# Side-chain replacements in a nanobody against an Acinetobacter KTSC domain-containing protein

Target sequence: MPLLTDTTISESMLVESLENDAITHIRIIPIEGKFSVYISLNWKDGESLLVTSKKQPRFWSSLDRLFRFITDKSTNSHKLQISITAKG

Starting nanobody (both chains are numbered sequentially): EVQLVESGGGLVQPGGSLTLSCAASGFTISDDGSAWYRQAPGKKRELVAYITSFGITIYMDSVKGRFTISRDNAKNSVYLQMNSLRAEDTAVYYCAKEYLSDSLPEDDALYYWGQGTLVTVSS

Predicted starting complex, target first:
């Protein structure tokens, strides 16, 4: 059964997940000069797309700011697996 | 004036190695992230490697394990060590430097770009 209601993640839930060490993988996708973010959580299957309050993809233009956000909120940032993959 | 000057490109045989350098002037290289991009003829410019202002590195899968980005803050420079070069690595390589405001949502990231240095991998 697909998890359509759980295929996205809000920024507040991402922060909570980072603070509670609940993320197994972060996958970053370059899209037209910006980056979208997919999150794998240790308590559910599949990836969740980081979205805005309007349920649109949350884009980052700066990897430096994205990584700072992740490390500032994470309790164990060295355990996070982070990858960049081409969309194809 | 802000400038990024790439050097180190050239002709190299498959399997060979090359080190690209990017010297920055007019700003401090470690203030924000730095990247290497490349553009082959007829293709879109693509990210190759990135280093954050605080030392985290990340690579596109096609170069992971063969390329290494590094930064030397004393020389205000960023480097790309390229090993095990293949014909598909032939491209103009650009140094890029992020320049950002402090606002986070809807980032309007600006990038400073060098003029590029050509790497040709051919027998």
């Amino acid at each position: 059964m697909p998890l359509l209601t759980d295929t996205t993640i809000s920024e507040s839930m991402l922060v909570e997940s980072l603070e509670n060490d609940a993320i197994t993988h972060i996958r970053i996708i370059p899209i037209e000069g910006k980056f979208s973010v997919y999150i794998s959580l240790n308590w559910k299957d599949g990836e969740s797309l980081l979205v805005t309050s309007k349920k649109q993809p949350r884009f980052w233009s700066s990897l430096d700011r994205l990584f700072r956000f992740i490390t500032d909120k994470s309790t164990n940032s060295h355990k996070l697996q982070i990858s960049i993959t081409a969309k194809g | 004036e802000v400038q990024l000057v790439e050097s180190g490109g050239g002709l190299v045989q498959p399997g060979g190695s090359l080190t690209l350098s990017c010297a920055a002037s007019g700003f401090t290289i470690s203030d924000d992230g730095s990247a290497w991009y490349r553009q082959a003829p007829g293709k879109k410019r693509e990210l190759v490697a990135y280093i954050t202002s605080f030392g985290i590195t990340i690579y596109m899968d096609s170069v992971k394990g063969r390329f290494t980005i590094s930064r030397d803050n004393a020389k205000n420079s960023v480097y790309l060590q390229m090993n095990s070069l293949r014909a598909e690595d032939t491209a103009v390589y650009y140094c890029a430097k992020e320049y950002l405001s402090d606002s986070l949502p809807e980032d309007d990231a600006l990038y400073y770009w060098g003029q590029g240095t050509l790497v040709t991998v051919s027998s």

All structures and binding outcomes here were predicted by computation rather than measured.

## p.Glu106Tyr + p.Asp108Glu

The p.Glu106Tyr + p.Asp108Glu variant was expected to bind more tightly than the starting nanobody, and became the baseline. In the binder's CDR3 loop, Glu106 had only grazed target Arg58, whereas Tyr106 packed against target Trp60 and Arg65. Position 108 stayed peripheral, while binder Asp107 gained a backbone hydrogen bond with target Ser61. An aromatic ring suits the flat faces of tryptophan and arginine, although neither replacement was tested alone.

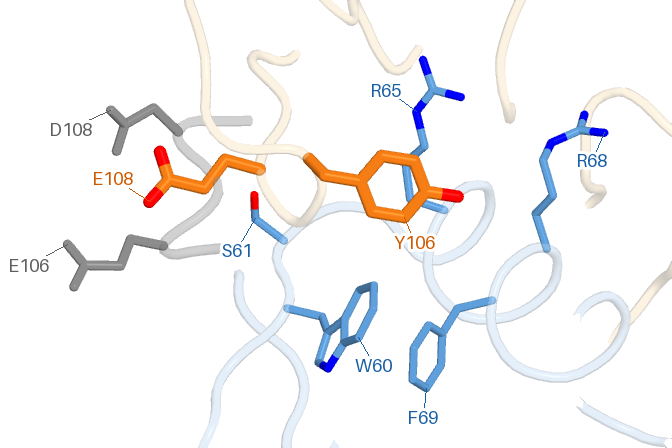
The p.Glu106Tyr + p.Asp108Glu replacements near target Trp60, Ser61 and Arg65, with the old binder overlaid on the new pose (old side chains gray, new orange, target blue). In every panel, a dashed line is a polar contact in that particular model; some don't hold up in repeat predictions, and the text doesn't count them.

## p.Ile29Leu + p.Phe54Leu

When p.Ile29Leu + p.Phe54Leu was introduced into the baseline, predicted binding was greatly weakened. In CDR2, Phe54 had rested against target Phe67 and Arg68, but leucine only brushed target Asp64. Position 29 in CDR1 made no lasting contact in either form, so lost aromatic packing was a plausible cause. The pair was discarded.

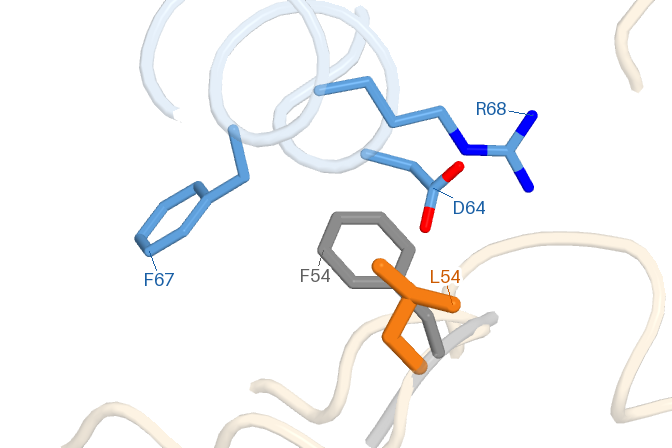
The p.Phe54Leu replacement beside target Asp64, Phe67 and Arg68.

## p.Ile56Trp + p.Leu100Glu

With p.Ile56Trp + p.Leu100Glu, computed affinity fell, and the baseline stood. In CDR2, Trp56 traded isoleucine's contact with target Phe67 for Thr71 and Ile82. In CDR3, Glu100 kept leucine's packing against target Arg65 and added a salt bridge, but lay close to target Asp64. Repulsion between these acids may have offset the attraction.

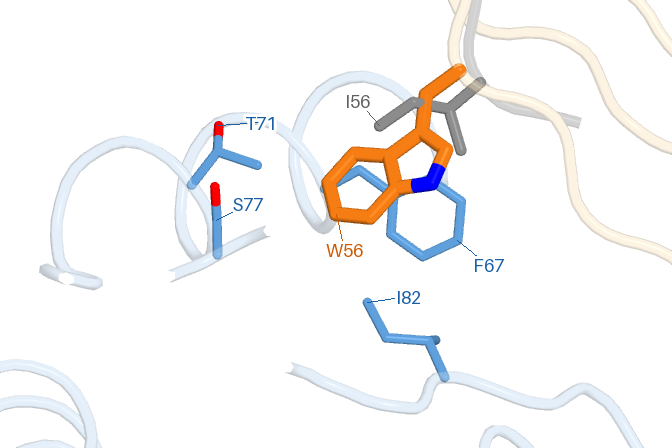
The p.Ile56Trp replacement among target Phe67, Thr71 and Ile82.

## p.Leu100Tyr + p.Pro105Ser + p.Asp107Ser

With p.Leu100Tyr + p.Pro105Ser + p.Asp107Ser, the modelled nanobody appeared to bind more tightly, and all three joined the baseline. Tyr100 preserved packing against target Arg65, which position 105 now grazed. Ser107 exchanged aspartate's salt bridge to target Arg58 for a hydrogen bond and extended its backbone pairing from target Ser61 to Ser62. Binder Tyr106 also gained a backbone hydrogen bond to Arg65, suggesting a better-seated CDR3.

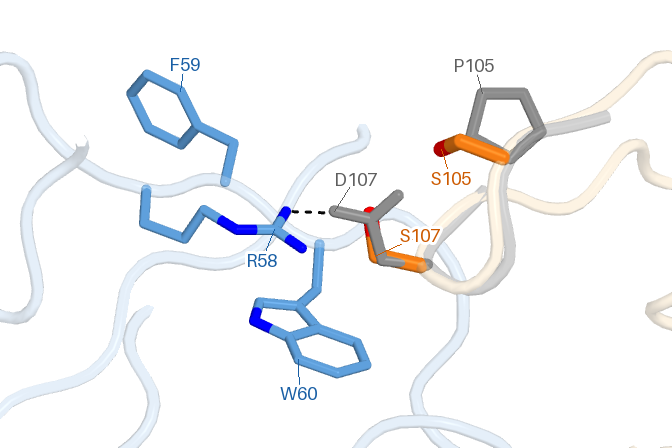
The p.Pro105Ser + p.Asp107Ser replacements with target Arg58, Phe59 and Trp60.

## p.Tyr106Gly + p.Glu108Arg + p.Ala109Asp

Here p.Tyr106Gly + p.Glu108Arg + p.Ala109Asp was examined. Predicted binding was sharply diminished, and the variant was dropped. Gly106 gave up the ring's packing against target Trp60 and Arg65, Arg108 lost glutamate's faint contacts, and binder Ser107 let go of target Arg58 and Trp60. A new salt bridge from Asp109 to target Arg65 evidently could not compensate.

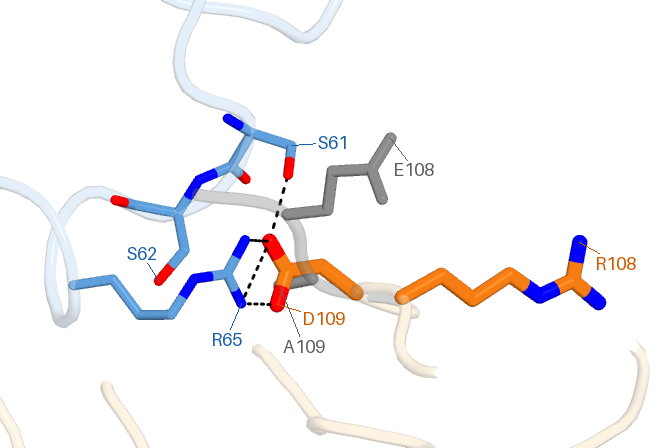
The p.Glu108Arg + p.Ala109Asp replacements with target Ser61, Ser62 and Arg65.

## p.Phe54Thr + p.Glu108Asp

The p.Phe54Thr + p.Glu108Asp variant was expected to bind more weakly than the baseline, and was not kept. Position 108 remained marginal, while Thr54 retained none of phenylalanine's contact with target Phe67 and Arg68. Threonine was probably too small to cover that surface.

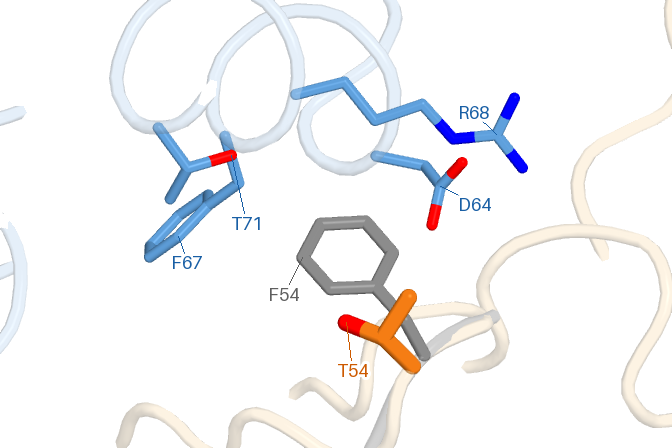
The p.Phe54Thr replacement with target Phe67 and Arg68.

## p.Tyr106Gln + p.Ala109Phe

When p.Tyr106Gln + p.Ala109Phe was introduced, computed binding was much weakened, so the baseline was retained. Gln106 lost tyrosine's hold on target Trp60 and Arg65. Phe109 lay against target Ser61 and Ser62 but lacked alanine's backbone hydrogen bond to Ser61. A ring elsewhere in CDR3 apparently could not stand in for Tyr106.

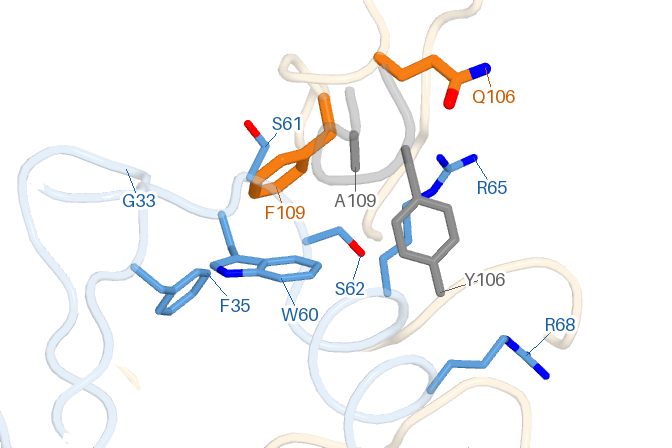
The p.Tyr106Gln + p.Ala109Phe replacements with target Trp60, Ser61, Ser62 and Arg65.

## p.Thr52His + p.Glu98Gln + p.Ala109Asn

With p.Thr52His + p.Glu98Gln + p.Ala109Asn, predicted affinity fell steeply, and the variant was set aside. In CDR2, Thr52 had packed against target Asp64 and Phe67. In CDR3, Glu98 had hydrogen-bonded to target Ser62 and the Leu63 backbone, and the Ala109 backbone to target Ser61. The variant could not be placed reliably on the target, so its contacts offered no explanation.

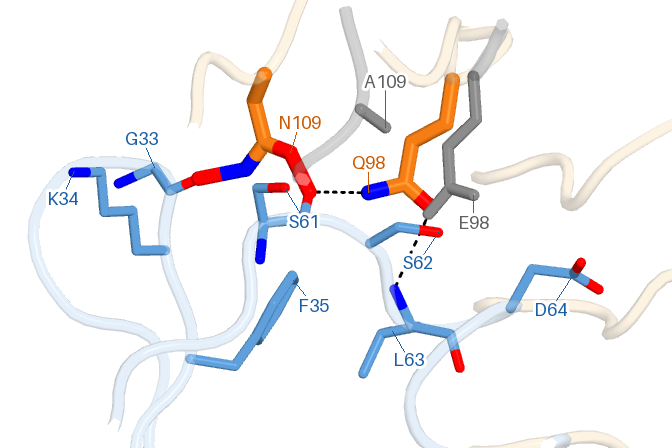
The p.Glu98Gln + p.Ala109Asn replacements with target Ser61, Ser62, Leu63 and Asp64.

## p.Ser53His + p.Ile58Trp

With p.Ser53His + p.Ile58Trp, the modelled nanobody appeared to bind far less tightly, and neither CDR2 replacement was kept. His53 preserved serine's hydrogen bonds to target Asp64 but lost the one to Arg68. Binder Ile58 had touched target Phe67, Ile82, Ser83 and Ile84, whereas tryptophan reached only Ile84. Framework residues Leu47 and Met60 of the binder also lost packing, suggesting that added bulk disturbed a close fit.

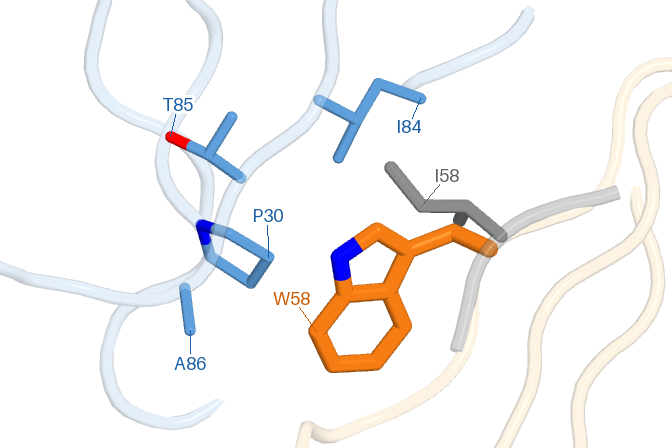
The p.Ile58Trp replacement near target Pro30 and Ile84, with the old binder overlaid on the new pose.

## p.Tyr100Leu + p.Ser107Asp

Here the double reversion p.Tyr100Leu + p.Ser107Asp was examined. Predicted binding was greatly diminished, and the baseline stood. Leu100 still packed against target Arg65, but Asp107 lost serine's contacts with target Arg58, Trp60, Ser61 and Ser62. Aspartate had engaged this loop earlier, when binder position 105 was proline, so its fit may have depended on its neighbours.

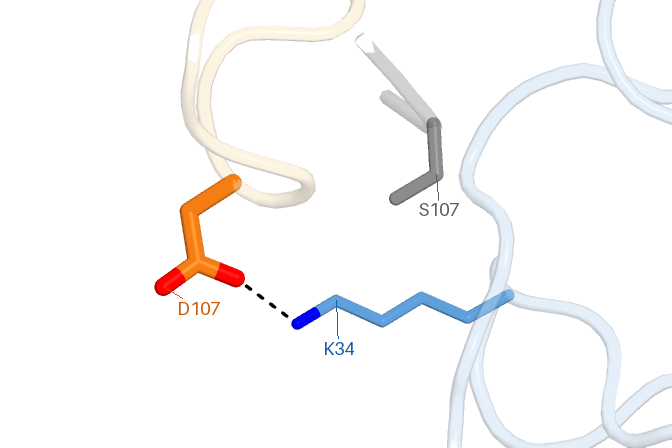
The p.Ser107Asp replacement with target Lys34, the old binder overlaid on the new pose.

## p.Tyr50Ser + p.Tyr100Phe

The p.Tyr50Ser + p.Tyr100Phe variant was expected to bind far more weakly than the baseline, and was discarded. In CDR2, Tyr50 had covered target Leu63 and Asp64 and hydrogen-bonded to the latter's backbone, while binder Tyr100 had lain against target Arg65. Serine may have left a cavity, but no dependable model of the complex emerged to show this.

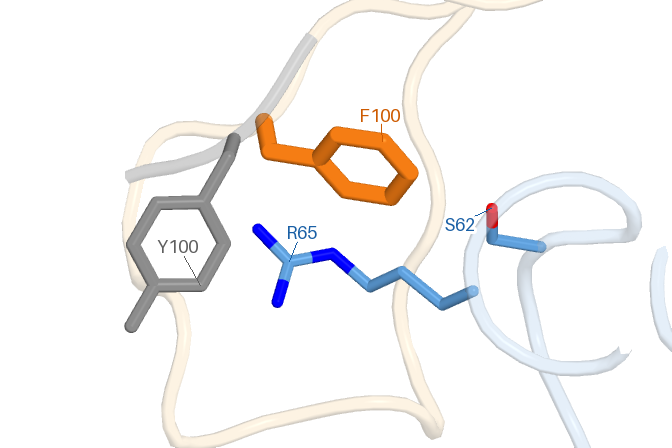
The p.Tyr100Phe replacement with target Ser62 and Arg65.

## p.Gly33Tyr + p.Tyr100Leu

When p.Gly33Tyr + p.Tyr100Leu was introduced, predicted binding was severely weakened, and the pair was dropped. Gly33 in CDR1 had just reached target Asp64, so tyrosine may have lacked room there. Leu100 also removed the ring beside target Arg65. The variant's placement on the target was too uncertain to distinguish these explanations.

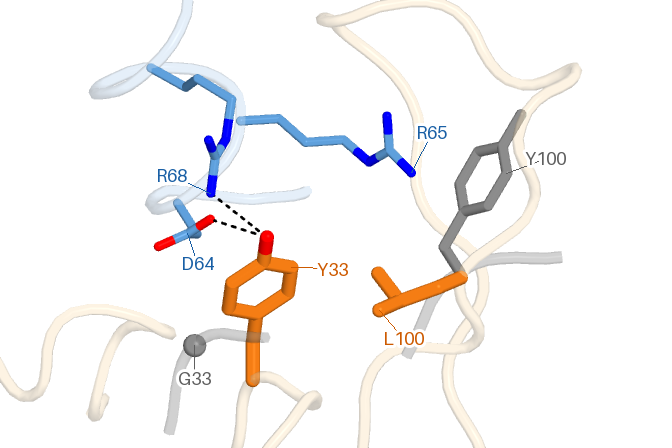
The p.Gly33Tyr + p.Tyr100Leu replacements with target Asp64, Arg65 and Arg68.

## p.Thr52Leu + p.Tyr100Glu + p.Ser107Met

With p.Thr52Leu + p.Tyr100Glu + p.Ser107Met, computed affinity fell sharply, leaving the baseline unchanged. Leu52 added contact with target Leu63, but nearby binder Tyr50 lost its hydrogen bond and Phe54 parted from target Phe67. Glu100 only skimmed target Arg65, and Met107 lacked serine's hydrogen bonds to target Arg58 and Ser62. Losses in both loops probably contributed.

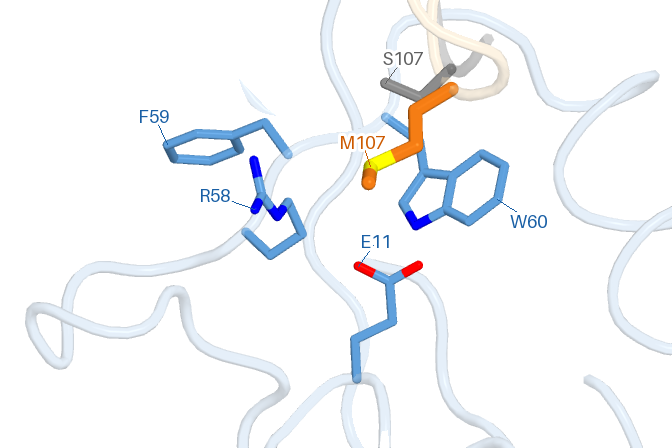
The p.Ser107Met replacement beside target Arg58 and Trp60.

## p.Tyr50Phe + p.Tyr99Gly

With p.Tyr50Phe + p.Tyr99Gly, the modelled nanobody appeared to bind more tightly, and became the baseline. Phe50 kept the packing against target Leu63 and Asp64 without tyrosine's hydrogen bond, suggesting that the ring mattered more than the hydroxyl. Position 99 in CDR3 had no persistent target contact before or after. The contacts at these two positions did not explain the gain.

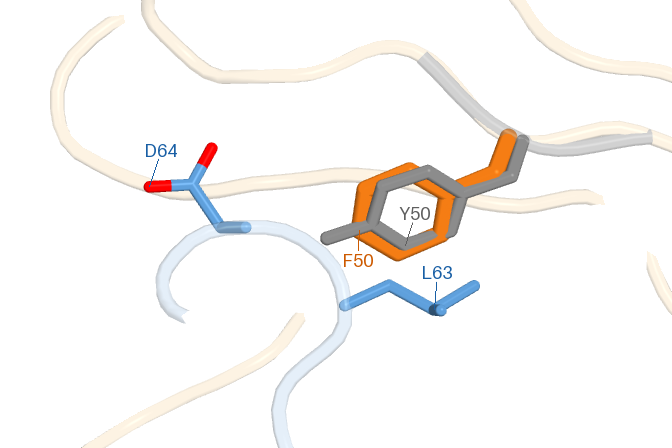
The p.Tyr50Phe replacement beside target Leu63 and Asp64.

## p.Phe54His + p.Ser107Gln + p.Ala109Gln

Here p.Phe54His + p.Ser107Gln + p.Ala109Gln was examined. Computed binding was strongly diminished, and the variant was rejected. His54 left target Phe67 and scarcely reached Arg68, suggesting that a smaller, polar ring was a poor substitute. Gln107 lost serine's hydrogen bonds and its packing against target Trp60, while Gln109 lost the backbone bond to target Ser61.

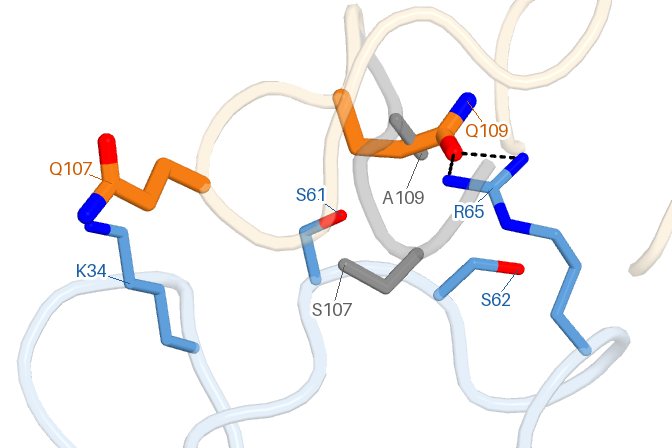
The p.Ser107Gln + p.Ala109Gln replacements near target Lys34, Ser61 and Ser62, with the old binder overlaid on the new pose.

## p.Tyr100Leu + p.Ser107Asp + p.Glu108Asp

The p.Tyr100Leu + p.Ser107Asp + p.Glu108Asp variant was expected to bind much more weakly, so the baseline was retained. Binder Tyr100 had hydrogen-bonded to target Ser62 and packed against Arg65; leucine did neither, and binder Tyr106 also lost its packing against Arg65. Asp107 formed a salt bridge with target Arg58 and Asp108 a backbone hydrogen bond to Arg65, but these apparently counted for less than the lost contacts.

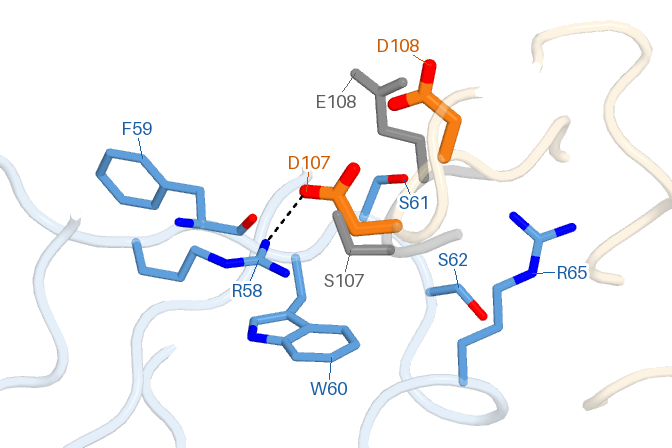
The p.Ser107Asp + p.Glu108Asp replacements with target Arg58, Trp60, Ser61 and Arg65.

## p.Tyr106Ile + p.Ser107Thr

When p.Tyr106Ile + p.Ser107Thr was introduced, predicted binding was weakened, and the pair was not adopted. Both positions kept their backbone hydrogen bonds, which may have limited the damage. However, Ile106 no longer packed against target Trp60 and Arg65, and Thr107 lacked serine's bond to target Arg58.

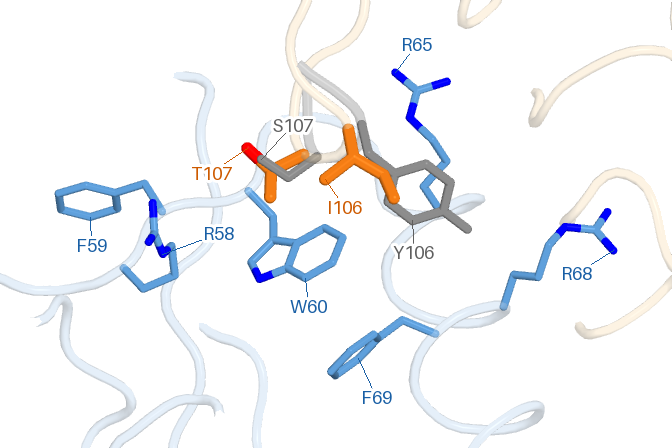
The p.Tyr106Ile + p.Ser107Thr replacements with target Arg58, Trp60 and Arg65.

## p.Phe50Tyr + p.Phe54Glu

With p.Phe50Tyr + p.Phe54Glu, predicted affinity fell greatly, and the baseline stood. Tyr50 regained its hydrogen bond to the backbone of target Asp64 but stopped packing against that residue. Glu54 abandoned target Phe67 and Arg68, forming no salt bridge with the arginine, and binder Asp32 approached target Asp64. Lost packing and charge repulsion may both have contributed.

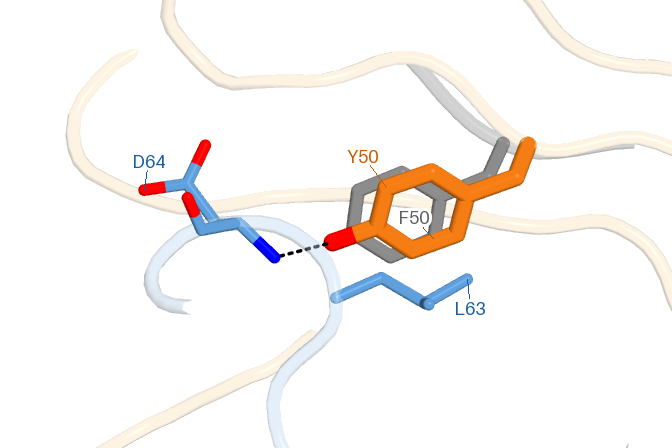
The p.Phe50Tyr replacement beside target Leu63 and Asp64.

## The resulting design

The best design carried p.Tyr50Phe + p.Tyr99Gly + p.Leu100Tyr + p.Pro105Ser + p.Glu106Tyr + p.Asp107Ser + p.Asp108Glu. It was predicted to bind far more tightly than the starting nanobody, through a confidently modelled interface.

Final sequence: EVQLVESGGGLVQPGGSLTLSCAASGFTISDDGSAWYRQAPGKKRELVAFITSFGITIYMDSVKGRFTISRDNAKNSVYLQMNSLRAEDTAVYYCAKEGYSDSLSYSEALYYWGQGTLVTVSS

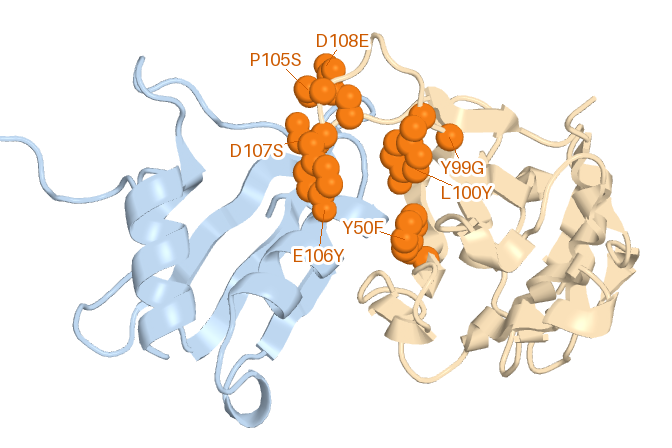
The final complex, with the target pale blue, the binder pale orange and side chains differing from the start as orange spheres.

## What the predictions favored

Against the target's helix, the predictions favored phenylalanine at binder position 50, over target Leu63 and Asp64, and at 54, over target Phe67 and Arg68. Compact, polar Thr52 and Ser53 sat between these rings. Binder Ile56 and Ile58 added aliphatic packing against Phe67, and Ile58 joined framework Leu47 and Met60 on the target strand around Ile84.

In CDR3, they favored tyrosines at 100 and 106 against target Arg65, with Tyr106 also covering target Trp60. Small Ser107 and Ala109 made backbone hydrogen bonds along the target's Ser61–Ser62 loop, supported by hydrogen bonds from binder Glu98 and Tyr111.

They disfavored variants that removed these four rings, added bulk at binder positions 33, 52, 53, 56, 58, 107 or 109, or put an acid at 100, near target Asp64. New salt bridges did not rescue lost packing. Because replacements always came in groups, these preferences for individual positions remained inferences.